# Changes at the interface of a minibinder for a putative quinol monooxygenase

The starting design was a helical minibinder of 92 residues, modelled against a putative quinol monooxygenase from Sphingomonadaceae. All structures and effects on binding described here are computed estimates, plausible but not measured.

Target sequence: MPDLQHGSIATLIEFTVDVARLDEFLAYMAEVAPGTRSFAGNLGFWTYADPENPAHVVHHVAWDSLASQLRYMEWRESTGVFDMIRSFIIEGPQLTYWQLTDIY

Starting binder sequence: SSSLAAAMSEEEAEEAFEALLRRLRNNDDDDDDDAVFDDLIRLLAALLRNLSPRASNDEAIEYIRERLYEKYGMSFFMTEFIIQRLMHEMAQ

Modelled complex:
């Protein structure tokens, strides 16, 4: 786990991709995810899949600050990556925003 | 202050919102992004408060979501990020 601290923030993004395009989605994410992980202020990017439905996924992205997340999102908006990711999604997405309080 | 913000018309709020969006999209001053985003959230919160006598908070939030998507052409990820931040601000 990266060095998460009290006050770090996380976004959880839950969605289902078109199963016929799942391999294409995963290949696209493999191409773009390094840019997320290397972006200034990123503390981690984890992907999870529903064990009963591998097309149903959660992305967990952590940032050291809201400012870092905002700069990242403006970049992705300007490059069209968010629109491409949206094109794979058939249910959701549901986004929730969290702040780290304690690490046990 | 808060009484001046409460008197802002929908047209004035929309013009201010578009100006803030242009600043964010142009990305001309990276040092200002937090402040511009905070001003955008405060403006949306003020708009939502002006709507709340006529609509529930949920209805007002849906109105804002639809405008961000449809009128301003914002991606769904950016829209949902703004909505989540707005909901957090309103819960204060």
């Amino acid at each position: 786990m990266p060095d998460l601290q009290h006050g770090s923030i996380a976004t959880l993004i839950e969605f289902t991709v078109d199963v016929a395009r799942l391999d294409e989605f995963l290949a696209y994410m493999a191409e773009v995810a390094p840019g997320t992980r290397s972006f200034a202020g990123n503390l981690g990017f984890w992907t999870y899949a529903d064990p009963e439905n591998p097309a149903h996924v959660v992305h967990h992205v952590a940032w050291d600050s809201l400012a870092s997340q905002l700069r990242y999102m403006e970049w992705r908006e300007s490059t069209g990556v968010f629109d491409m990711i949206r094109s794979f999604i058939i249910e959701g997405p549901q986004l929730t925003y969290w702040q780290l309080t304690d690490i046990y | 202050s808060s009484s001046l913000a409460a008197a802002m018309s929908e047209e004035e709020a929309e013009e201010a919102f578009e100006a803030l969006l242009r600043r964010l999209r142009n990305n001309d001053d990276d040092d200002d992004d937090d402040a511009v985003f905070d001003d955008l959230i405060r403006l949306l919160a003020a708009l939502l408060r002006n709507l709340s006598p006529r609509a529930s908070n949920d209805e007002a939030i849906e109105y804002i979501r639809e405008r961000l998507y449809e009128k301003y052409g914002m991606s769904f990820f950016m829209t949902e990020f703004i909505i989540q931040r707005l909901m957090h601000e309103m819960a204060q």

The binder lay mainly on its fifth helix. Its Phe81 rested against target Leu66, Gln69, Leu70 and Met73, its Met78 against target Met73 and Glu74, and its Phe77 against target Phe82 and Ile85. Binder Phe76 covered target Arg86 and Pro93, while binder Glu80 and Gln84 reached Leu95 on a target strand. In the preceding loop, binder Ser75 hydrogen-bonded to target Glu77. From the binder's third helix, Asp34 bonded to the backbone of target Ala67, Phe37 met target Leu66 and Leu70, and Asp33 sat near the like charge of target Glu74.

Each mutant was compared with the parent sequence, meaning the best design up to that point.

1. D34E was predicted to strengthen binding and became the parent sequence. Glutamate kept the hydrogen bond to the backbone of target Ala67 and also touched target Leu66, although binder Met78 lost contact with target Glu74. The extra methylene probably added packing without altering the charge.

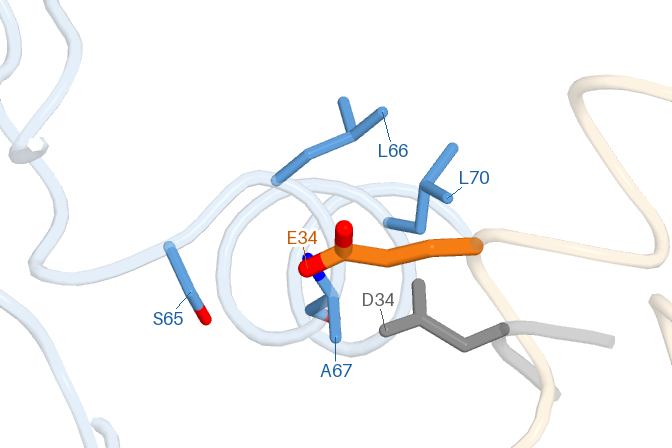
D34E beside target Leu66 and Ala67, with the old side chain in gray, the new one in orange and target residues in blue. Dashes in these pictures mark polar contacts in a single prediction; the text counts only contacts that most of the models share.

2. F77I+M78Y ranked higher and was carried forward. Binder Ile77 held on to target Phe82 and Ile85 but gave up a contact the phenylalanine had made with target Ile13. Where methionine had met only target Met73, binder Tyr78 also reached target Glu74 and Glu77, hydrogen-bonding to the former. Salt bridges appeared from binder Arg25 to target Glu74 and from binder Asp33 to target Arg71. Tyrosine's ring and hydroxyl plausibly suit this partly greasy, partly acidic patch, but neither change was tested alone.

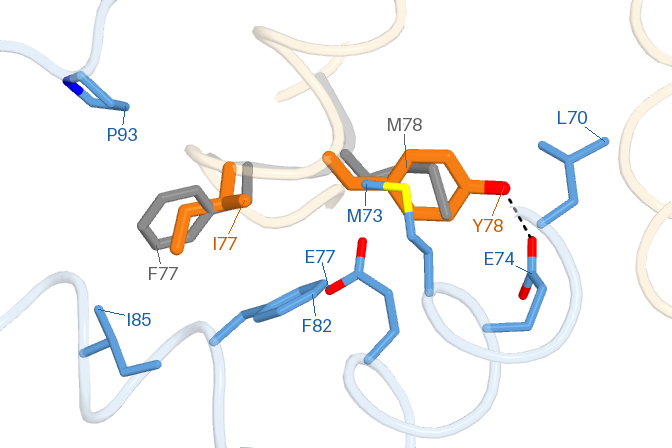
F77I+M78Y among target Met73, Glu74, Glu77, Phe82 and Ile85.

3. M74D+I77E gave a large predicted loss. Binder Met74, in the loop, had only grazed target Glu77, while binder Ile77 had rested on target Phe82 and Ile85. The mutant could not be placed reliably on the target. Burying a carboxylate in a hydrophobic patch is costly, and the aspartate may also have repelled target Glu77.

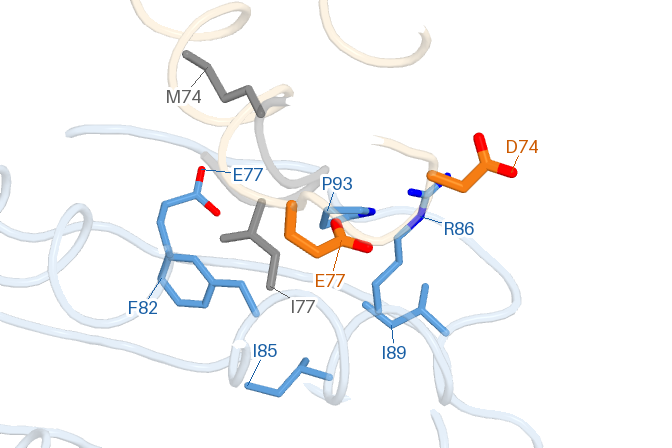
M74D+I77E overlaid on the parent's pose, near target Glu77, Phe82 and Ile85.

4. F81N ranked far lower. The binder's ring had spanned target Leu66, Gln69, Met73, Leu95 and Tyr97, and no dependable arrangement emerged without it. With the neighbouring residues as they stood, a small amide apparently could not make up for that packing.

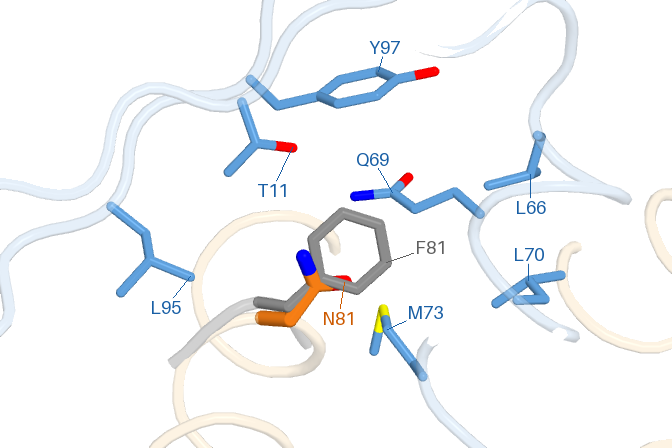
F81N with target Leu66, Gln69, Met73, Leu95 and Tyr97.

5. For R25K+M74N+I77F+F81M, predicted affinity was much lower. Binder Met81 retained only target Gln69 and Met73 from the ring's partners, though binder Phe77 added target Ile13. The salt bridge from binder position 25 moved from target Glu74 to Glu77, and binder Asn74 remained peripheral. Binder Ser75 lost its hydrogen bonds to target Glu77, and binder Asp33 its salt bridge. Thinner packing and disturbed polar contacts could both have contributed.

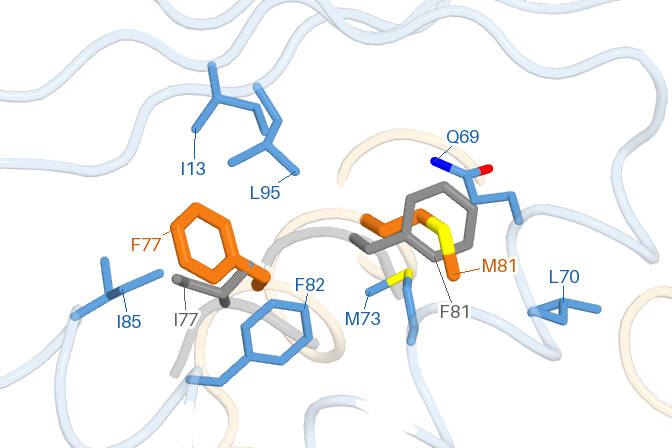
I77F+F81M near target Ile13, Gln69, Met73, Phe82 and Ile85.

6. The predicted effect of D30F+Y78F+E80A+F81Q was strongly negative. No trustworthy complex was obtained, so only the old contacts offer clues. The binder lost the Tyr78 hydroxyl beside target Glu74, most of the Glu80 side chain on target Pro93 and Leu95, and the Phe81 ring. Binder Asp30 had made no lasting contact.

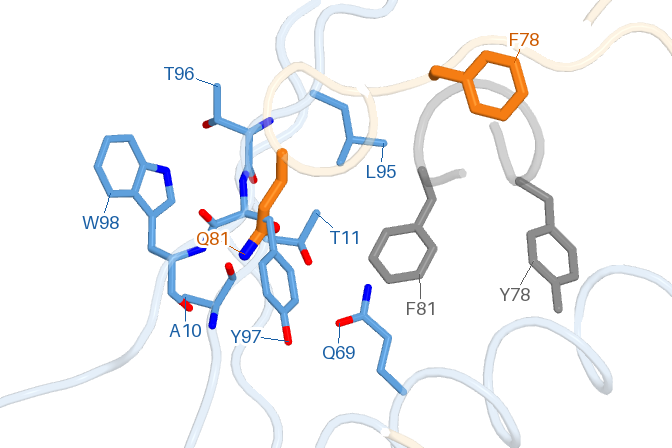
Y78F+F81Q superimposed on the parent's pose, with target Gln69, Leu95 and Tyr97.

7. D33N+F37L+S75F+F76L was predicted to weaken binding greatly, and its position on the target was uncertain. In the parent sequence, Asp33 had paired with target Arg71, Phe37 had touched target Leu70, and Phe76 had covered target Arg86, Gly92 and Pro93. Replacing binder Ser75 with a bulky ring removed a hydroxyl bonded to target Glu77, a likely but unisolated cause.

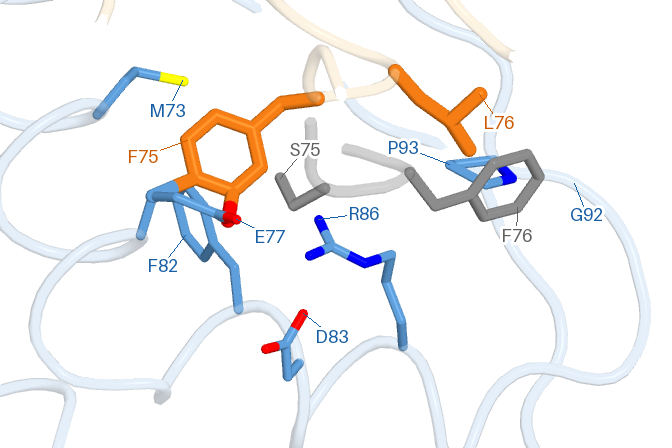
S75F+F76L beside target Glu77, Phe82, Arg86 and Pro93.

8. L24A+E34K+D38E+Y78K ranked much lower. Binder Lys34 lost the bond to target Ala67 and only brushed target Leu66. Binder Lys78 formed a salt bridge with target Glu77 but left target Glu74, as did binder Arg25. Binder positions 24 and 38 had little or no contact before or after. The new charge pair seemingly did not repay the lost interactions.

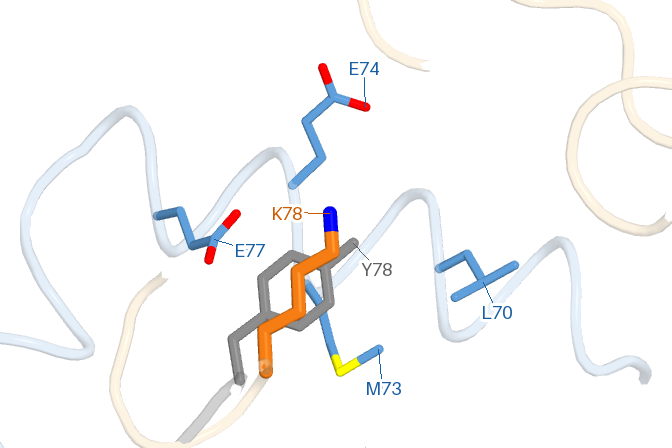
Y78K facing target Met73, Glu74 and Glu77.

9. Y69D+S75H+E80M+Q84Y brought a steep predicted loss, with no convincing placement. Binder Tyr69 had lacked a steady target partner, binder Glu80 had lain on target Pro93 and Leu95, and binder Gln84 had skimmed the target strand. Histidine may have fitted poorly where the binder's small Ser75 met target Glu77 and Phe82, but the accompanying changes leave that open.

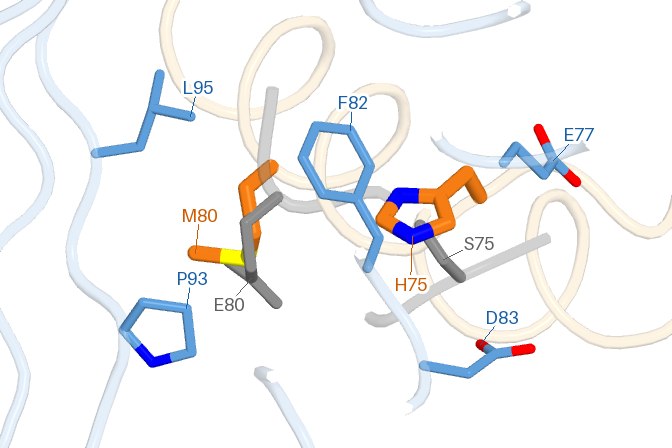
S75H+E80M near target Glu77, Phe82, Pro93 and Leu95.

10. With F81P, predicted affinity was far lower, and the complex could not be modelled with confidence. Proline removed the ring that had linked target Met73 and its helical neighbours to target Leu95 and Tyr97. Lacking a backbone NH, it may also have distorted the binder's fifth helix.

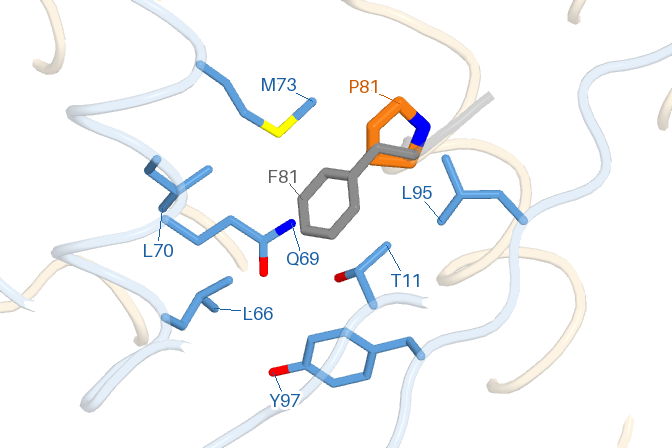
F81P laid onto the parent's pose, among target Leu66, Gln69, Met73 and Tyr97.

11. E34I+F81T had a strongly negative predicted effect. Binder Ile34 touched target Gln5, Leu66 and Ala67 but lost the backbone hydrogen bond, and binder Thr81 reached only target Met73. New contacts elsewhere, including a hydrogen bond from binder Arg85 to target Tyr97, apparently did not compensate.

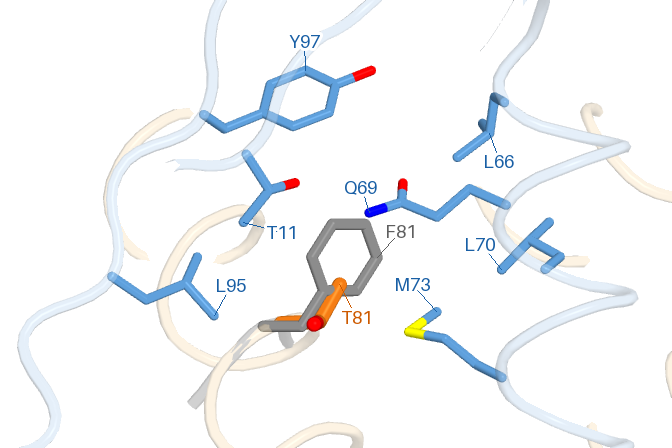
F81T with target Leu66, Gln69, Met73 and Tyr97.

12. A35G ranked about level and was not kept. Neither residue at this position in the binder's third helix engaged the target steadily, which fits the outcome. Binder Ser75 lost its contact with target Phe82 at no evident cost.

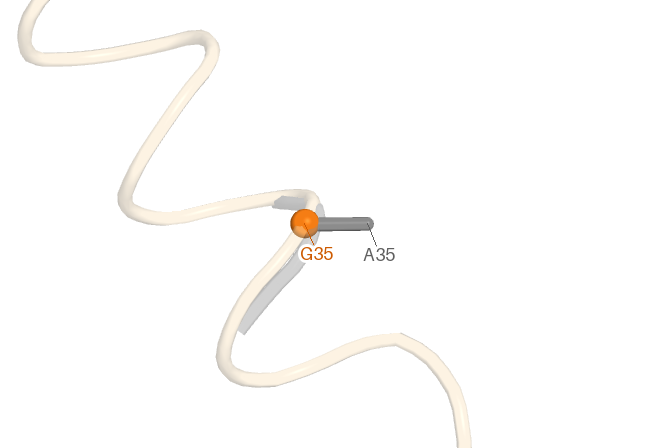
A35G, with no target residue near enough to draw.

13. F76V produced a predicted gain and joined the parent sequence. Valine kept target Arg86 and Pro93 while releasing target Gly92, and target Tyr97 now met binder Gln84 instead of binder Phe81. A compact hydrophobic group seems sufficient here, though the contacts do not clearly explain the gain.

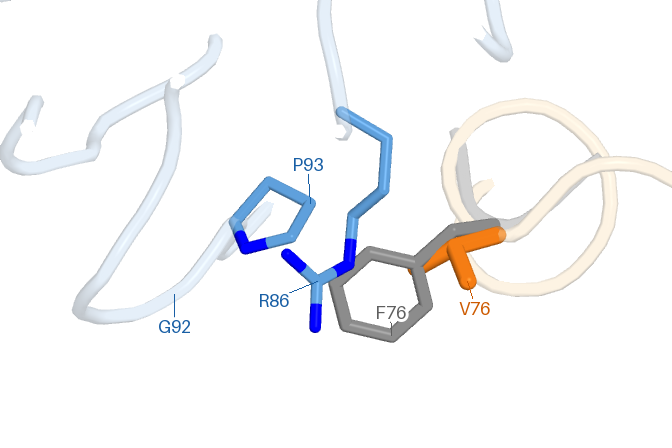
F76V against target Arg86, Gly92 and Pro93.

14. M74L+Q84S left predicted affinity essentially unchanged, so the parent sequence stood. Binder Leu74, like methionine, only grazed target Glu77. Binder Ser84 touched target Leu95 in place of target Thr96 and Tyr97. Binder His88 gained a hydrogen bond to target Tyr97 while binder Tyr78 lost its bond to target Glu74, and these shifts may have cancelled.

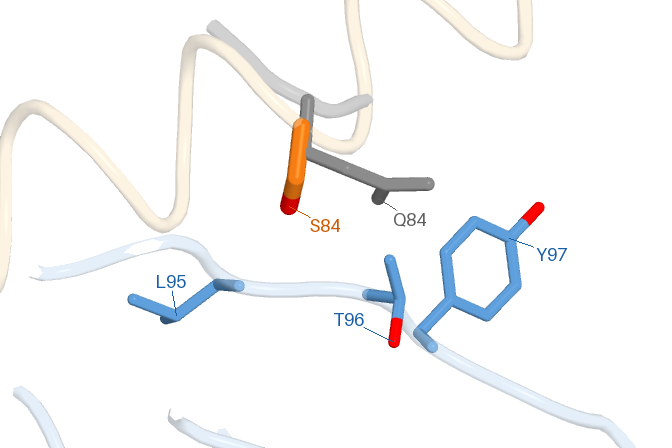
Q84S alongside target Leu95, Thr96 and Tyr97.

15. F37Y was predicted to weaken binding. Phenylalanine had contacted target Leu66 and Leu70, whereas tyrosine kept only the latter, and the salt bridge from binder Arg25 to target Glu74 disappeared. A hydroxyl probably sits poorly beside leucines, whose side chains offer it no hydrogen bond.

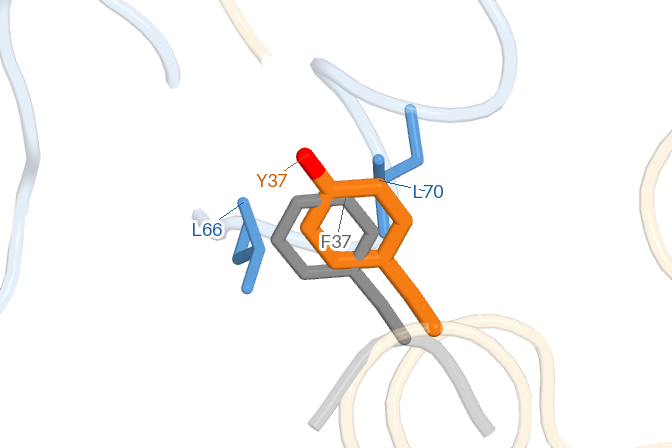
F37Y next to target Leu66 and Leu70.

16. N57E+I77F+F81N+R85Q ranked far lower. Binder Phe77 spread onto target Ile13, Arg86 and Pro93. Binder Asn81 lost target Leu70 but made a backbone hydrogen bond with target Tyr97, while binder Gln85 left that tyrosine and bonded to the backbone of target Leu66. Binder position 57 stayed out of contact. Binder Glu34 lost its bond to target Ala67, but these mixed shifts do not readily explain so large a drop.

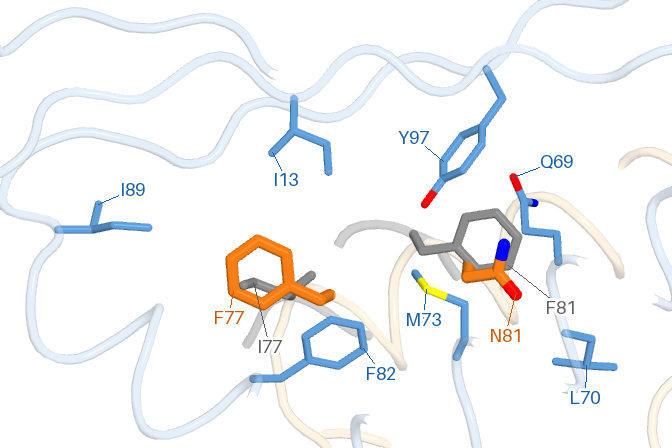
I77F+F81N among target Ile13, Gln69, Met73, Phe82 and Tyr97.

17. D33L+T79A+E80D+F81N had a positive predicted effect and became the parent sequence. Where aspartate had by now only brushed the target, binder Leu33 nestled against target Ala67, Leu70 and Arg71. Binder Asp80 replaced a glancing contact with packing on target Leu95 and a hydrogen bond to its backbone. Binder Asn81 gave up target Leu70, kept target Met73 and hydrogen-bonded to target Gln69. Binder position 79 had no steady contact either way. Since F81N alone had ranked far lower in an earlier parent, the new packing and strand bond may have supplied support the amide needed, but no single change can be credited.

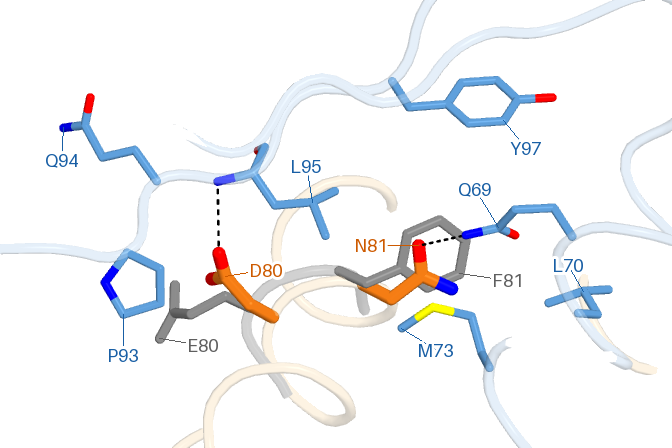
E80D+F81N near target Gln69, Met73 and Leu95.

18. D29Q made no appreciable difference to predicted binding and was not adopted. This binder loop residue went from faint contact with target Arg71 to none that lasted, suggesting that it contributed little.

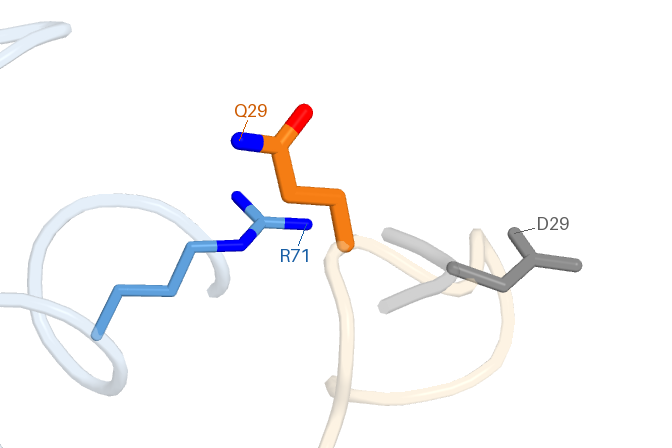
D29Q with target Arg71.

The best design was mutant 17, which carried D33L+D34E+F76V+F77I+M78Y+T79A+E80D+F81N relative to the start. It ranked far higher than the starting design, and its interface was predicted with confidence.

Final binder sequence: SSSLAAAMSEEEAEEAFEALLRRLRNNDDDDDLEAVFDDLIRLLAALLRNLSPRASNDEAIEYIRERLYEKYGMSVIYADNIIQRLMHEMAQ

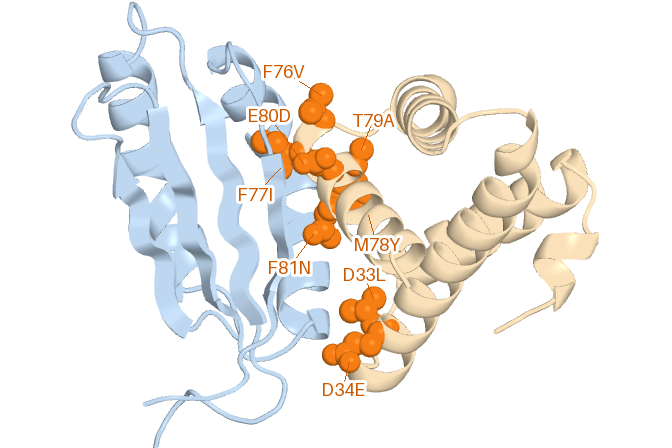
The final complex, with the target in pale blue, the binder in pale orange and side chains that differ from the start as orange spheres.

The predictions favored a binder whose fifth helix combined hydrophobic packing with well-placed hydrogen bonds. That meant compact nonpolar side chains at binder position 76, against target Arg86 and Pro93, and at 77, against target Ile13, Phe82 and Ile85. The target's acidic Glu74 and Glu77 were met by binder donors: Tyr78, Arg25 and the small Ser75. Along the target strand, binder Asp80 bonded to the Leu95 backbone, while binder Gln84 and Arg85 added packing. At binder position 81, the predictions supported phenylalanine, or asparagine in the company of Leu33, Ala79 and Asp80.

On the binder's third helix, they favored Glu34 for the backbone of target Ala67, with nonpolar Leu33 and Phe37 over target Leu70. They argued against tyrosine at binder position 37 and against proline or an unsupported polar residue at 81. With less certainty, because the changes came in groups, they also disfavored an acid at binder position 77, bulky rings at 75, and lysine at 34 or 78.